The target is the deubiquitinase OTUD6B-like from Gnathostomata, possibly a single domain of it.

Target sequence: MEGSEDEETEAGGPLQQLVKRQRREKRELQAKIQGMKNAVPKNDKKRRKQLAEEVAKLEAELEQKHKEELKQLKEAMPEQNKVYSLTSA

Starting nanobody, numbered sequentially along the chain: QVQLQESGGGLVQAGGSLRLSCAASGTPFSLYPAGWYRQAPGKEREFVAAIDFGGSTKYADSVKGRFTISRDNAKNTVYLQMNSLKPEDTAVYYCAVKVLRAIPSLDTMYWGQGTQVTVSS

This is the structural model for those sequences.
Amino acid sequence: MEGSEDEETEAGGPLQQLVKRQRREKRELQAKIQGMKNAVPKNDKKRRKQLAEEVAKLEAELEQKHKEELKQLKEAMPEQNKVYSLTSA
Amino acid sequence: QVQLQESGGGLVQAGGSLRLSCAASGTPFSLYPAGWYRQAPGKEREFVAAIDFGGSTKYADSVKGRFTISRDNAKNTVYLQMNSLKPEDTAVYYCAVKVLRAIPSLDTMYWGQGTQVTVSS
Repeated sequence: MEGSEDEETEAGGPLQQLVKRQRREKRELQAKIQGMKNAVPKNDKKRRKQLAEEVAKLEAELEQKHKEELKQLKEAMPEQNKVYSLTSA
Repeated sequence: QVQLQESGGGLVQAGGSLRLSCAASGTPFSLYPAGWYRQAPGKEREFVAAIDFGGSTKYADSVKGRFTISRDNAKNTVYLQMNSLKPEDTAVYYCAVKVLRAIPSLDTMYWGQGTQVTVSS
């Protein structure tokens, strides 16, 4: 049921296209992170600490990029934000 | 800023050996793939060897069995042991590190200045 709507997606809207890309980028980053975790032995405390710091940096980098993309998209469509104000009667 | 400095190049007779070193700064080097490339005059830069952050290695067919890549994560250094050198190995050898980013298209290759290896017959 949910899969058929995702396949249809109506990916015509800029917001939906952006969200779809952002979801893909999140999945790809988590796969990269898992590969890094798998390659560093758990008993190597120094590299595990470096790994944790790098993972946090990568996740924060992606989160900030995604927040900025959403902000810029919203600013590019100010008329949609104003429509709610005009229709509140 | 990632900085890479190669050393260990020089002149050697065919059949000889050299060990190249590449010291890295400005990055958690142990978490990134690293490798060696070479460029002979008039030719494109070509892959020689790579080592990932888990220690898995890959080699160009032309150097398999003669060259060994390794890394010392405590010293932020990658090495290339070159044995049974041939005149066709003559080239400038470049160290490279792939700094991983949140998005693969932003992954960035950083290069050293290069070190000359000359193999005389």

All structures and effects described here are model predictions, and none has been checked by experiment.

## Step 1: L31F/D107S

In the starting design, the first incumbent, L31 of CDR1 rests against target Q50, L51 and E54, and D107 of CDR3 forms a salt bridge with target K32. After L31F/D107S, the predicted affinity is much lower. The variant cannot be placed reliably on the target. Crowding by the ring or loss of the charge pair could be responsible.

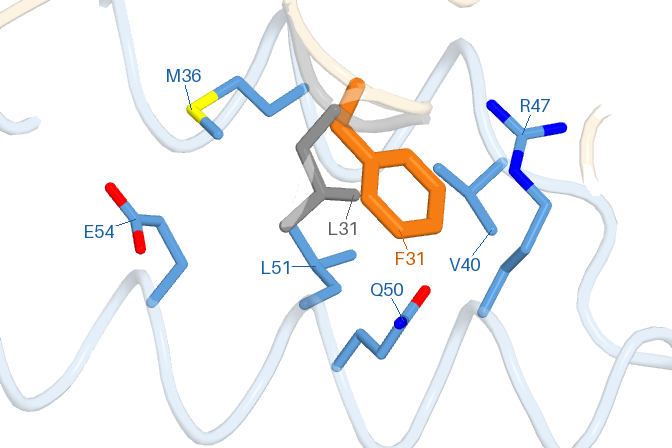
L31F laid onto the incumbent's pose near target Q50, L51 and E54, with the old side chain gray, the new one orange and target residues blue. These views use one predicted model apiece and draw its polar contacts as dashes; the text follows the consensus of the predictions, so the two can differ.

## Step 2: S30N/Y32W

In CDR1, S30 hydrogen-bonds to target Q50 and, through its backbone, to target R47, while Y32 lies against target E54 and hydrogen-bonds to it. The S30N/Y32W variant shows poorer predicted binding. N30 still touches R47, and W32 meets target M36 and E54, but the hydrogen bonds are gone. The added bulk apparently does not replace these polar interactions.

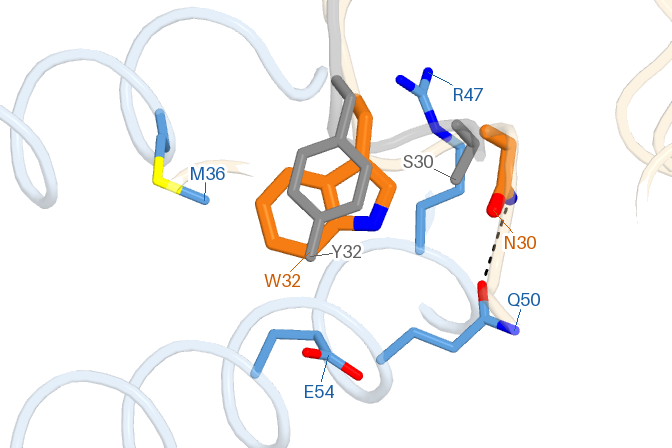
S30N/Y32W with target M36, R47, Q50 and E54.

## Step 3: F29A/F53Y

F29 in CDR1 has no stable target contact. F53 in CDR2 covers target G35, M36 and A39 and makes a backbone hydrogen bond to target R47. Computed against the incumbent, F29A/F53Y is positive for binding, and both edits are carried forward. Y53 covers the same patch without the hydrogen bond, A29 makes no lasting contact, and binder P28 now reaches target E54. CDR1 may sit more favorably, although neither edit can be credited alone.

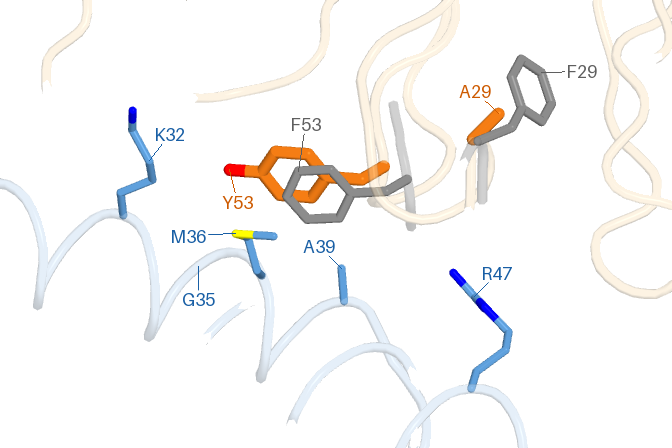
F29A/F53Y with target G35, M36, A39 and R47.

## Step 4: L31F/A102R

L31 contacts target Q50, L51 and E54. A102 in CDR3 fits against target E61 and L62, with a backbone hydrogen bond to E61. After L31F/A102R, the expected affinity is far lower. No dependable pose emerges. The L31F shared with step 1 is a suspect, but arginine may also be too long to replace a closely fitted alanine.

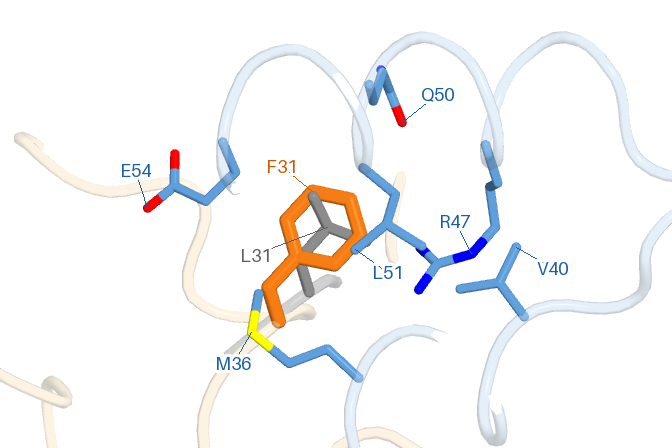
L31F with target M36, V40, R47, Q50, L51 and E54.

## Step 5: L31G/Y53F

These edits remove the leucine side chain facing target Q50, L51 and E54 and the hydroxyl from the ring covering target G35, M36 and A39. The L31G/Y53F variant shows weaker modelled binding. G31 holds no steady contact, F53 shifts to target M36, V40 and L51, and binder L100 picks up M36. The ring may be moving toward the space that leucine vacates, compensating only in part.

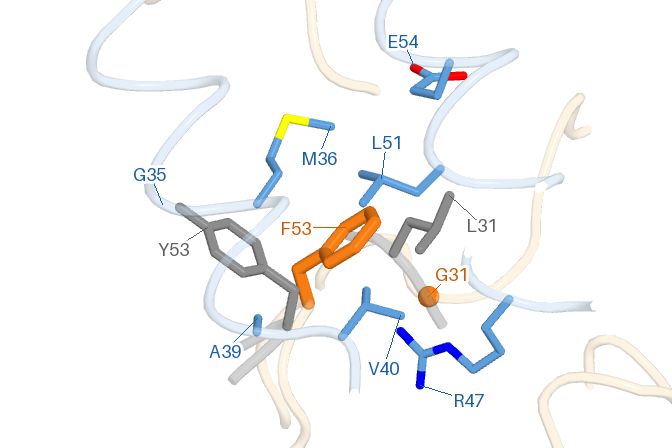
L31G/Y53F with target M36, A39, V40, L51 and E54.

## Step 6: Y53G/R101Q

Y53 lies over target G35, M36 and A39. R101 in CDR3 forms a salt bridge with target E61 and a backbone hydrogen bond to target K32. Relative to the incumbent, the computed effect of Y53G/R101Q is strongly negative for binding. The binding mode becomes uncertain, plausibly because an aromatic contact and a complementary charge are removed together.

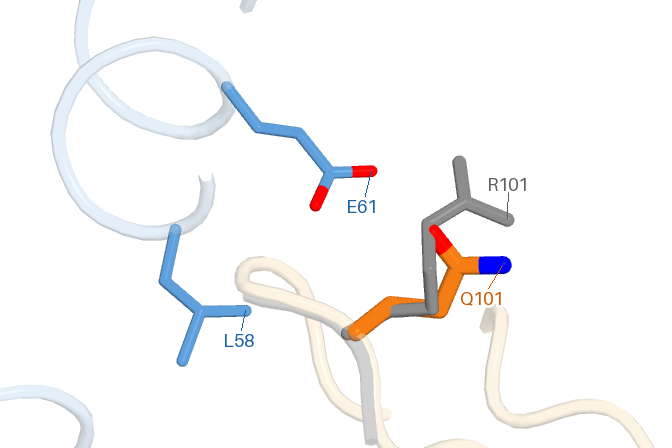
R101Q laid onto the incumbent's pose beside target L58 and E61.

## Step 7: G54S/L106V

G54 in CDR2 only grazes target A39, and L106 in CDR3 only brushes target E61. After G54S/L106V, the predicted affinity drops sharply. S54 remains at the edge of A39, V106 has no persistent contact, and binder L100 gains target M36. These small changes do not explain the size of the loss, which may instead involve loop conformation.

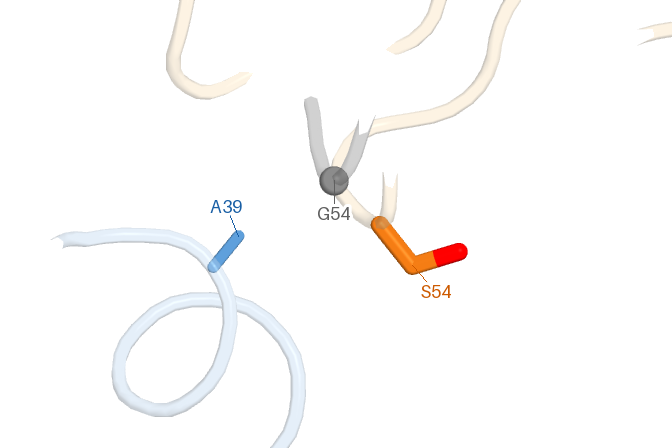
G54S beside target A39.

## Step 8: G54P/L106V

The same marginal contacts, G54 with target A39 and L106 with target E61, are involved here. The G54P/L106V variant shows much poorer predicted binding. Its position on the target is unresolved. Glycine allows backbone angles that serine disfavors and proline forbids, so CDR2 may need it, but L106V accompanies both edits and could equally be the cause.

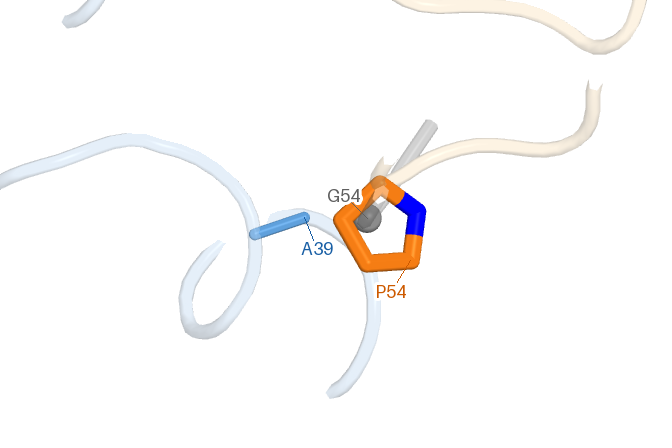
G54P beside target A39.

## Step 9: R101L/D107W

R101 and D107 begin as the CDR3 salt-bridge partners of target E61 and K32, respectively. Compared with the incumbent, R101L/D107W is computed to be strongly unfavorable for binding. No credible complex is obtained. Hydrophobic side chains cannot pair with these target charges, a likely reason for the loss.

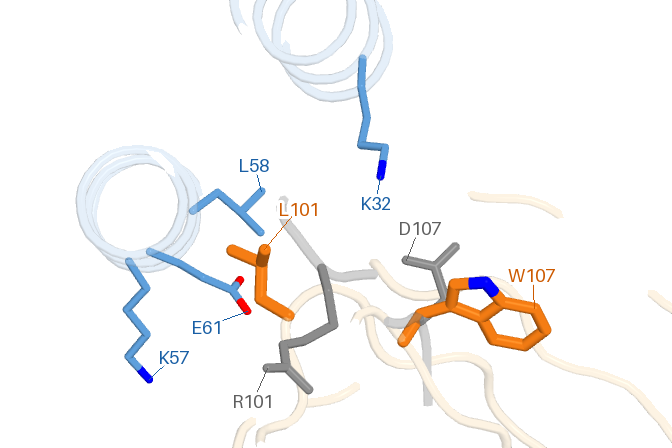
R101L/D107W laid onto the incumbent's pose with target K32, K57, L58 and E61.

## Step 10: S30E/A102F

S30 makes a backbone hydrogen bond to target R47, and A102 sits against target E61 and L62. After S30E/A102F, the modelled affinity is far lower. The variant finds no well-defined pose. Glutamate could in principle pair with R47, but any benefit is hidden. As in step 4, a large residue at 102 may obstruct the backbone's approach to E61, although neither step isolates it.

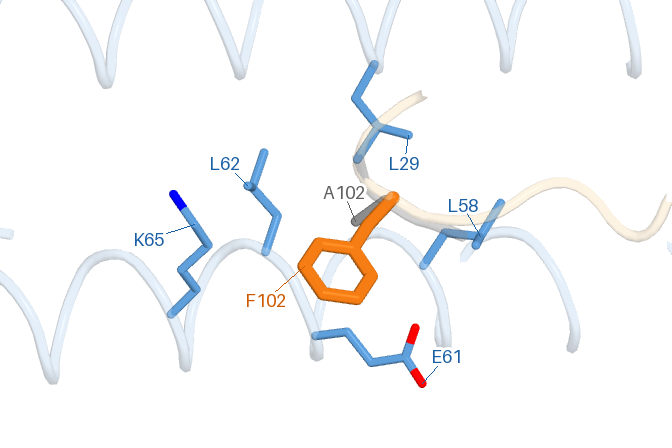
A102F with target L29, L58, E61, L62 and K65.

## Step 11: P28I/A29F

In CDR1, P28 leans on target Q50 and E54, while A29 has no regular partner on the target. The P28I/A29F variant shows reduced predicted binding. I28 retains only Q50, and the restored F29 still adds no stable contact. The E54 contact that appears in step 3 thus disappears, suggesting that proline, the small residue after it, or both help position the loop.

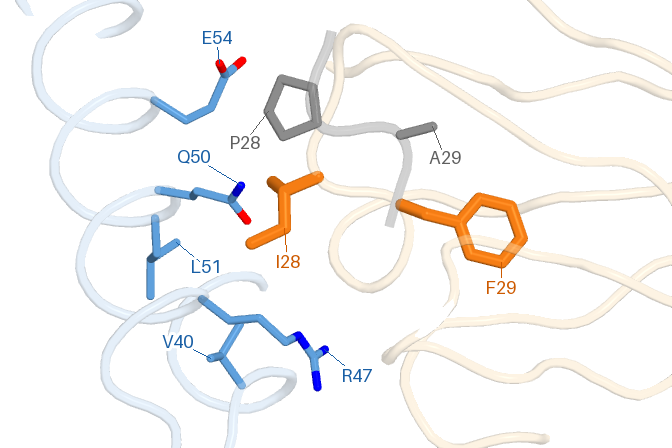
P28I/A29F with target R47, Q50, L51 and E54.

## Step 12: L31Y

This single edit replaces the leucine nestled against target Q50, L51 and E54. Computed against the incumbent, L31Y is strongly negative for binding. Y31 touches only Q50, and binder P28 loses target E54. The ring seems unable to reproduce leucine's fit, consistent with both L31F variants.

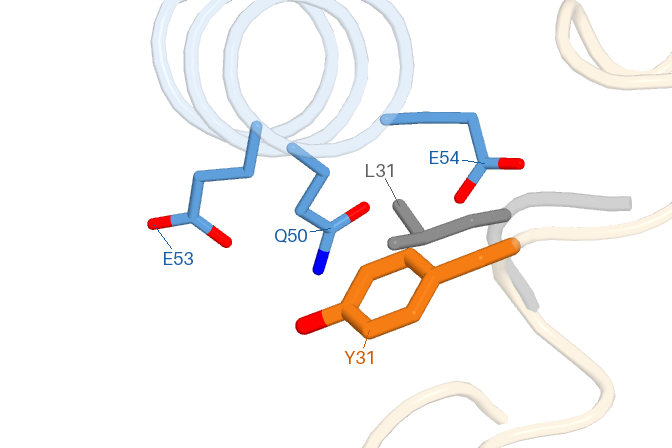
L31Y with target Q50, E53 and E54, the incumbent laid onto the new pose.

## Step 13: S30I

S30 engages target R47 through a backbone hydrogen bond. After S30I, the expected affinity is lower. I30 keeps that bond and adds side-chain contact with R47, while binder L100 gains target M36. The contacts do not account for the decline, though a small polar residue may better suit this charged surface.

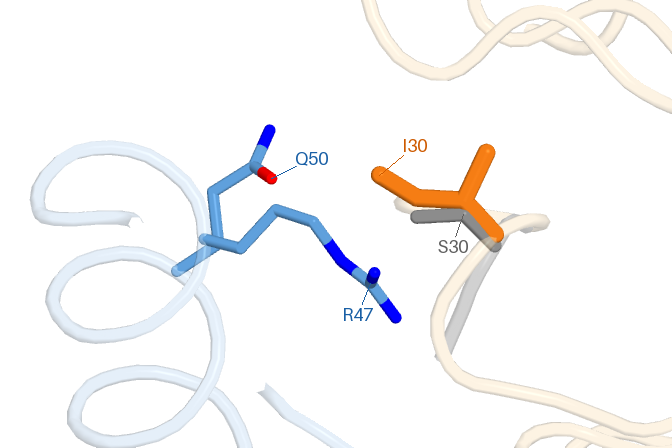
S30I with target R47 and Q50.

## Step 14: L106F

L106 makes only glancing contact with target E61. The L106F variant shows poorer modelled binding. F106 lies against target K65 instead. This new contact does not explain the result, and the ring may disturb the shape of CDR3.

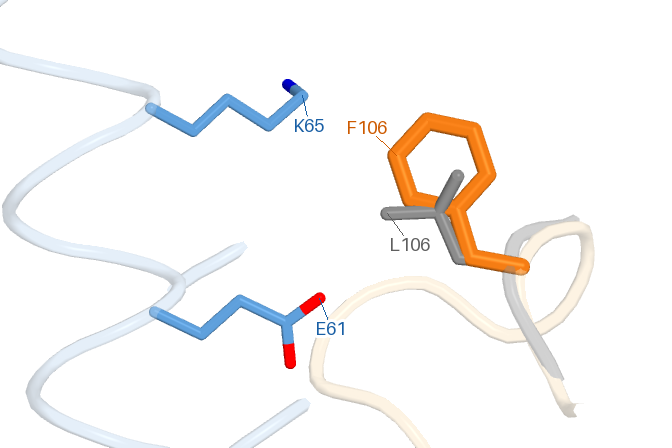
L106F with target E61 and K65.

## Step 15: I103V

I103 in CDR3 contacts target E25, L62 and K65. Against the incumbent, the computed outcome of I103V is positive for binding, and the edit is carried forward. V103 keeps E25 and K65 but no longer reaches L62. Valine is similarly branched but shorter and may let the loop settle with less crowding, although the contacts alone do not show why it is preferred.

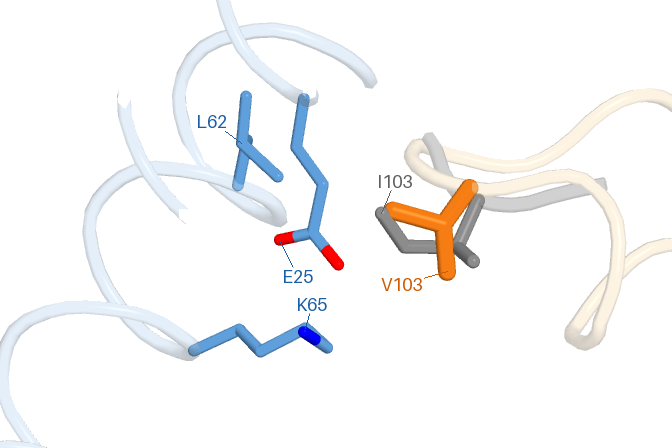
I103V with target E25, L62 and K65.

## Step 16: L31T

L31 still sits against target Q50, L51 and E54. After L31T, the predicted affinity is much lower. T31 retains only Q50, and binder P28 and L100 lose their hold on target Q50/E54 and K32, respectively. Hydrogen bonds form from binder S30 to Q50 and from the Y53 backbone to target R47, but framework R71 comes close to the like-charged R47. Threonine is probably too short and polar to reach L51, allowing the interface to shift.

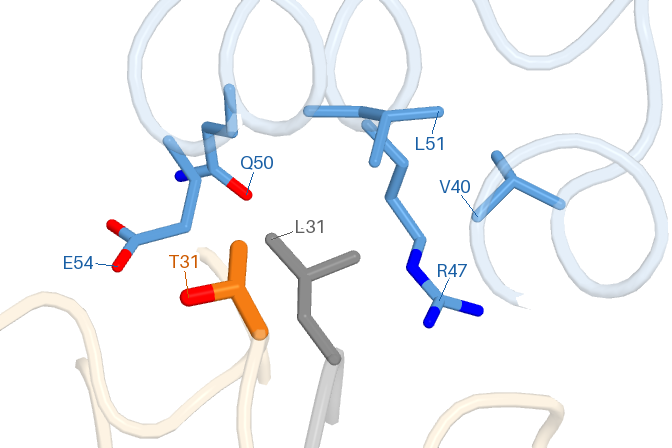
L31T with target R47, Q50, L51 and E54.

## Resulting design

The best design overall carries F29A/F53Y/I103V and is predicted to bind better than the start, with moderate confidence in its modelled interface.

Final sequence: QVQLQESGGGLVQAGGSLRLSCAASGTPASLYPAGWYRQAPGKEREFVAAIDYGGSTKYADSVKGRFTISRDNAKNTVYLQMNSLKPEDTAVYYCAVKVLRAVPSLDTMYWGQGTQVTVSS

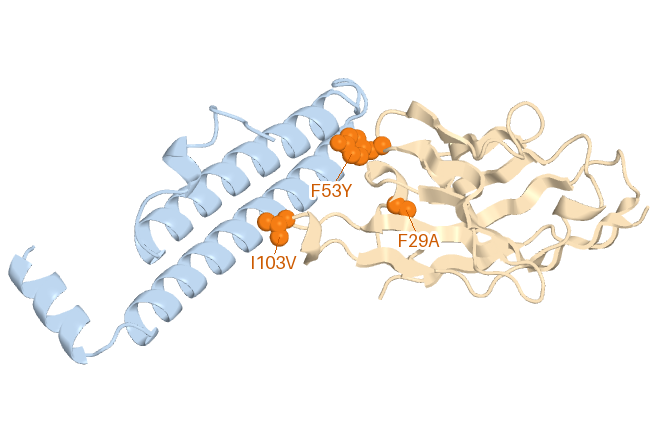
The final complex, with the target pale blue, the binder pale orange and the side chains of F29A/F53Y/I103V as orange spheres.

## What the target wants

The predictions favor a close fit to the target's helices. In CDR1, leucine at 31 against target Q50, L51 and E54 is the clearest preference, since every variant with a larger or smaller residue there fares worse. P28 and the hydrogen-bonding Y32 support it at target E54. In CDR2, an aromatic ring at 53 covers target G35 and M36, with tyrosine favored when paired with A29. Framework N73 adds contact with target R47.

In CDR3, the models favor a positive R101 opposite target E61, a small A102 against target E61 and L62, and a compact V103 at target E25 and K65, with L100 resting on target K32.

The predictions argue against rings or threonine at binder position 31, isoleucine at 30 and phenylalanine at 106. On the weaker evidence of paired edits, they also discourage bulk at 102, loss of charge at 101 or 107, and replacement of G54. Extra contacts alone do not ensure better predicted binding.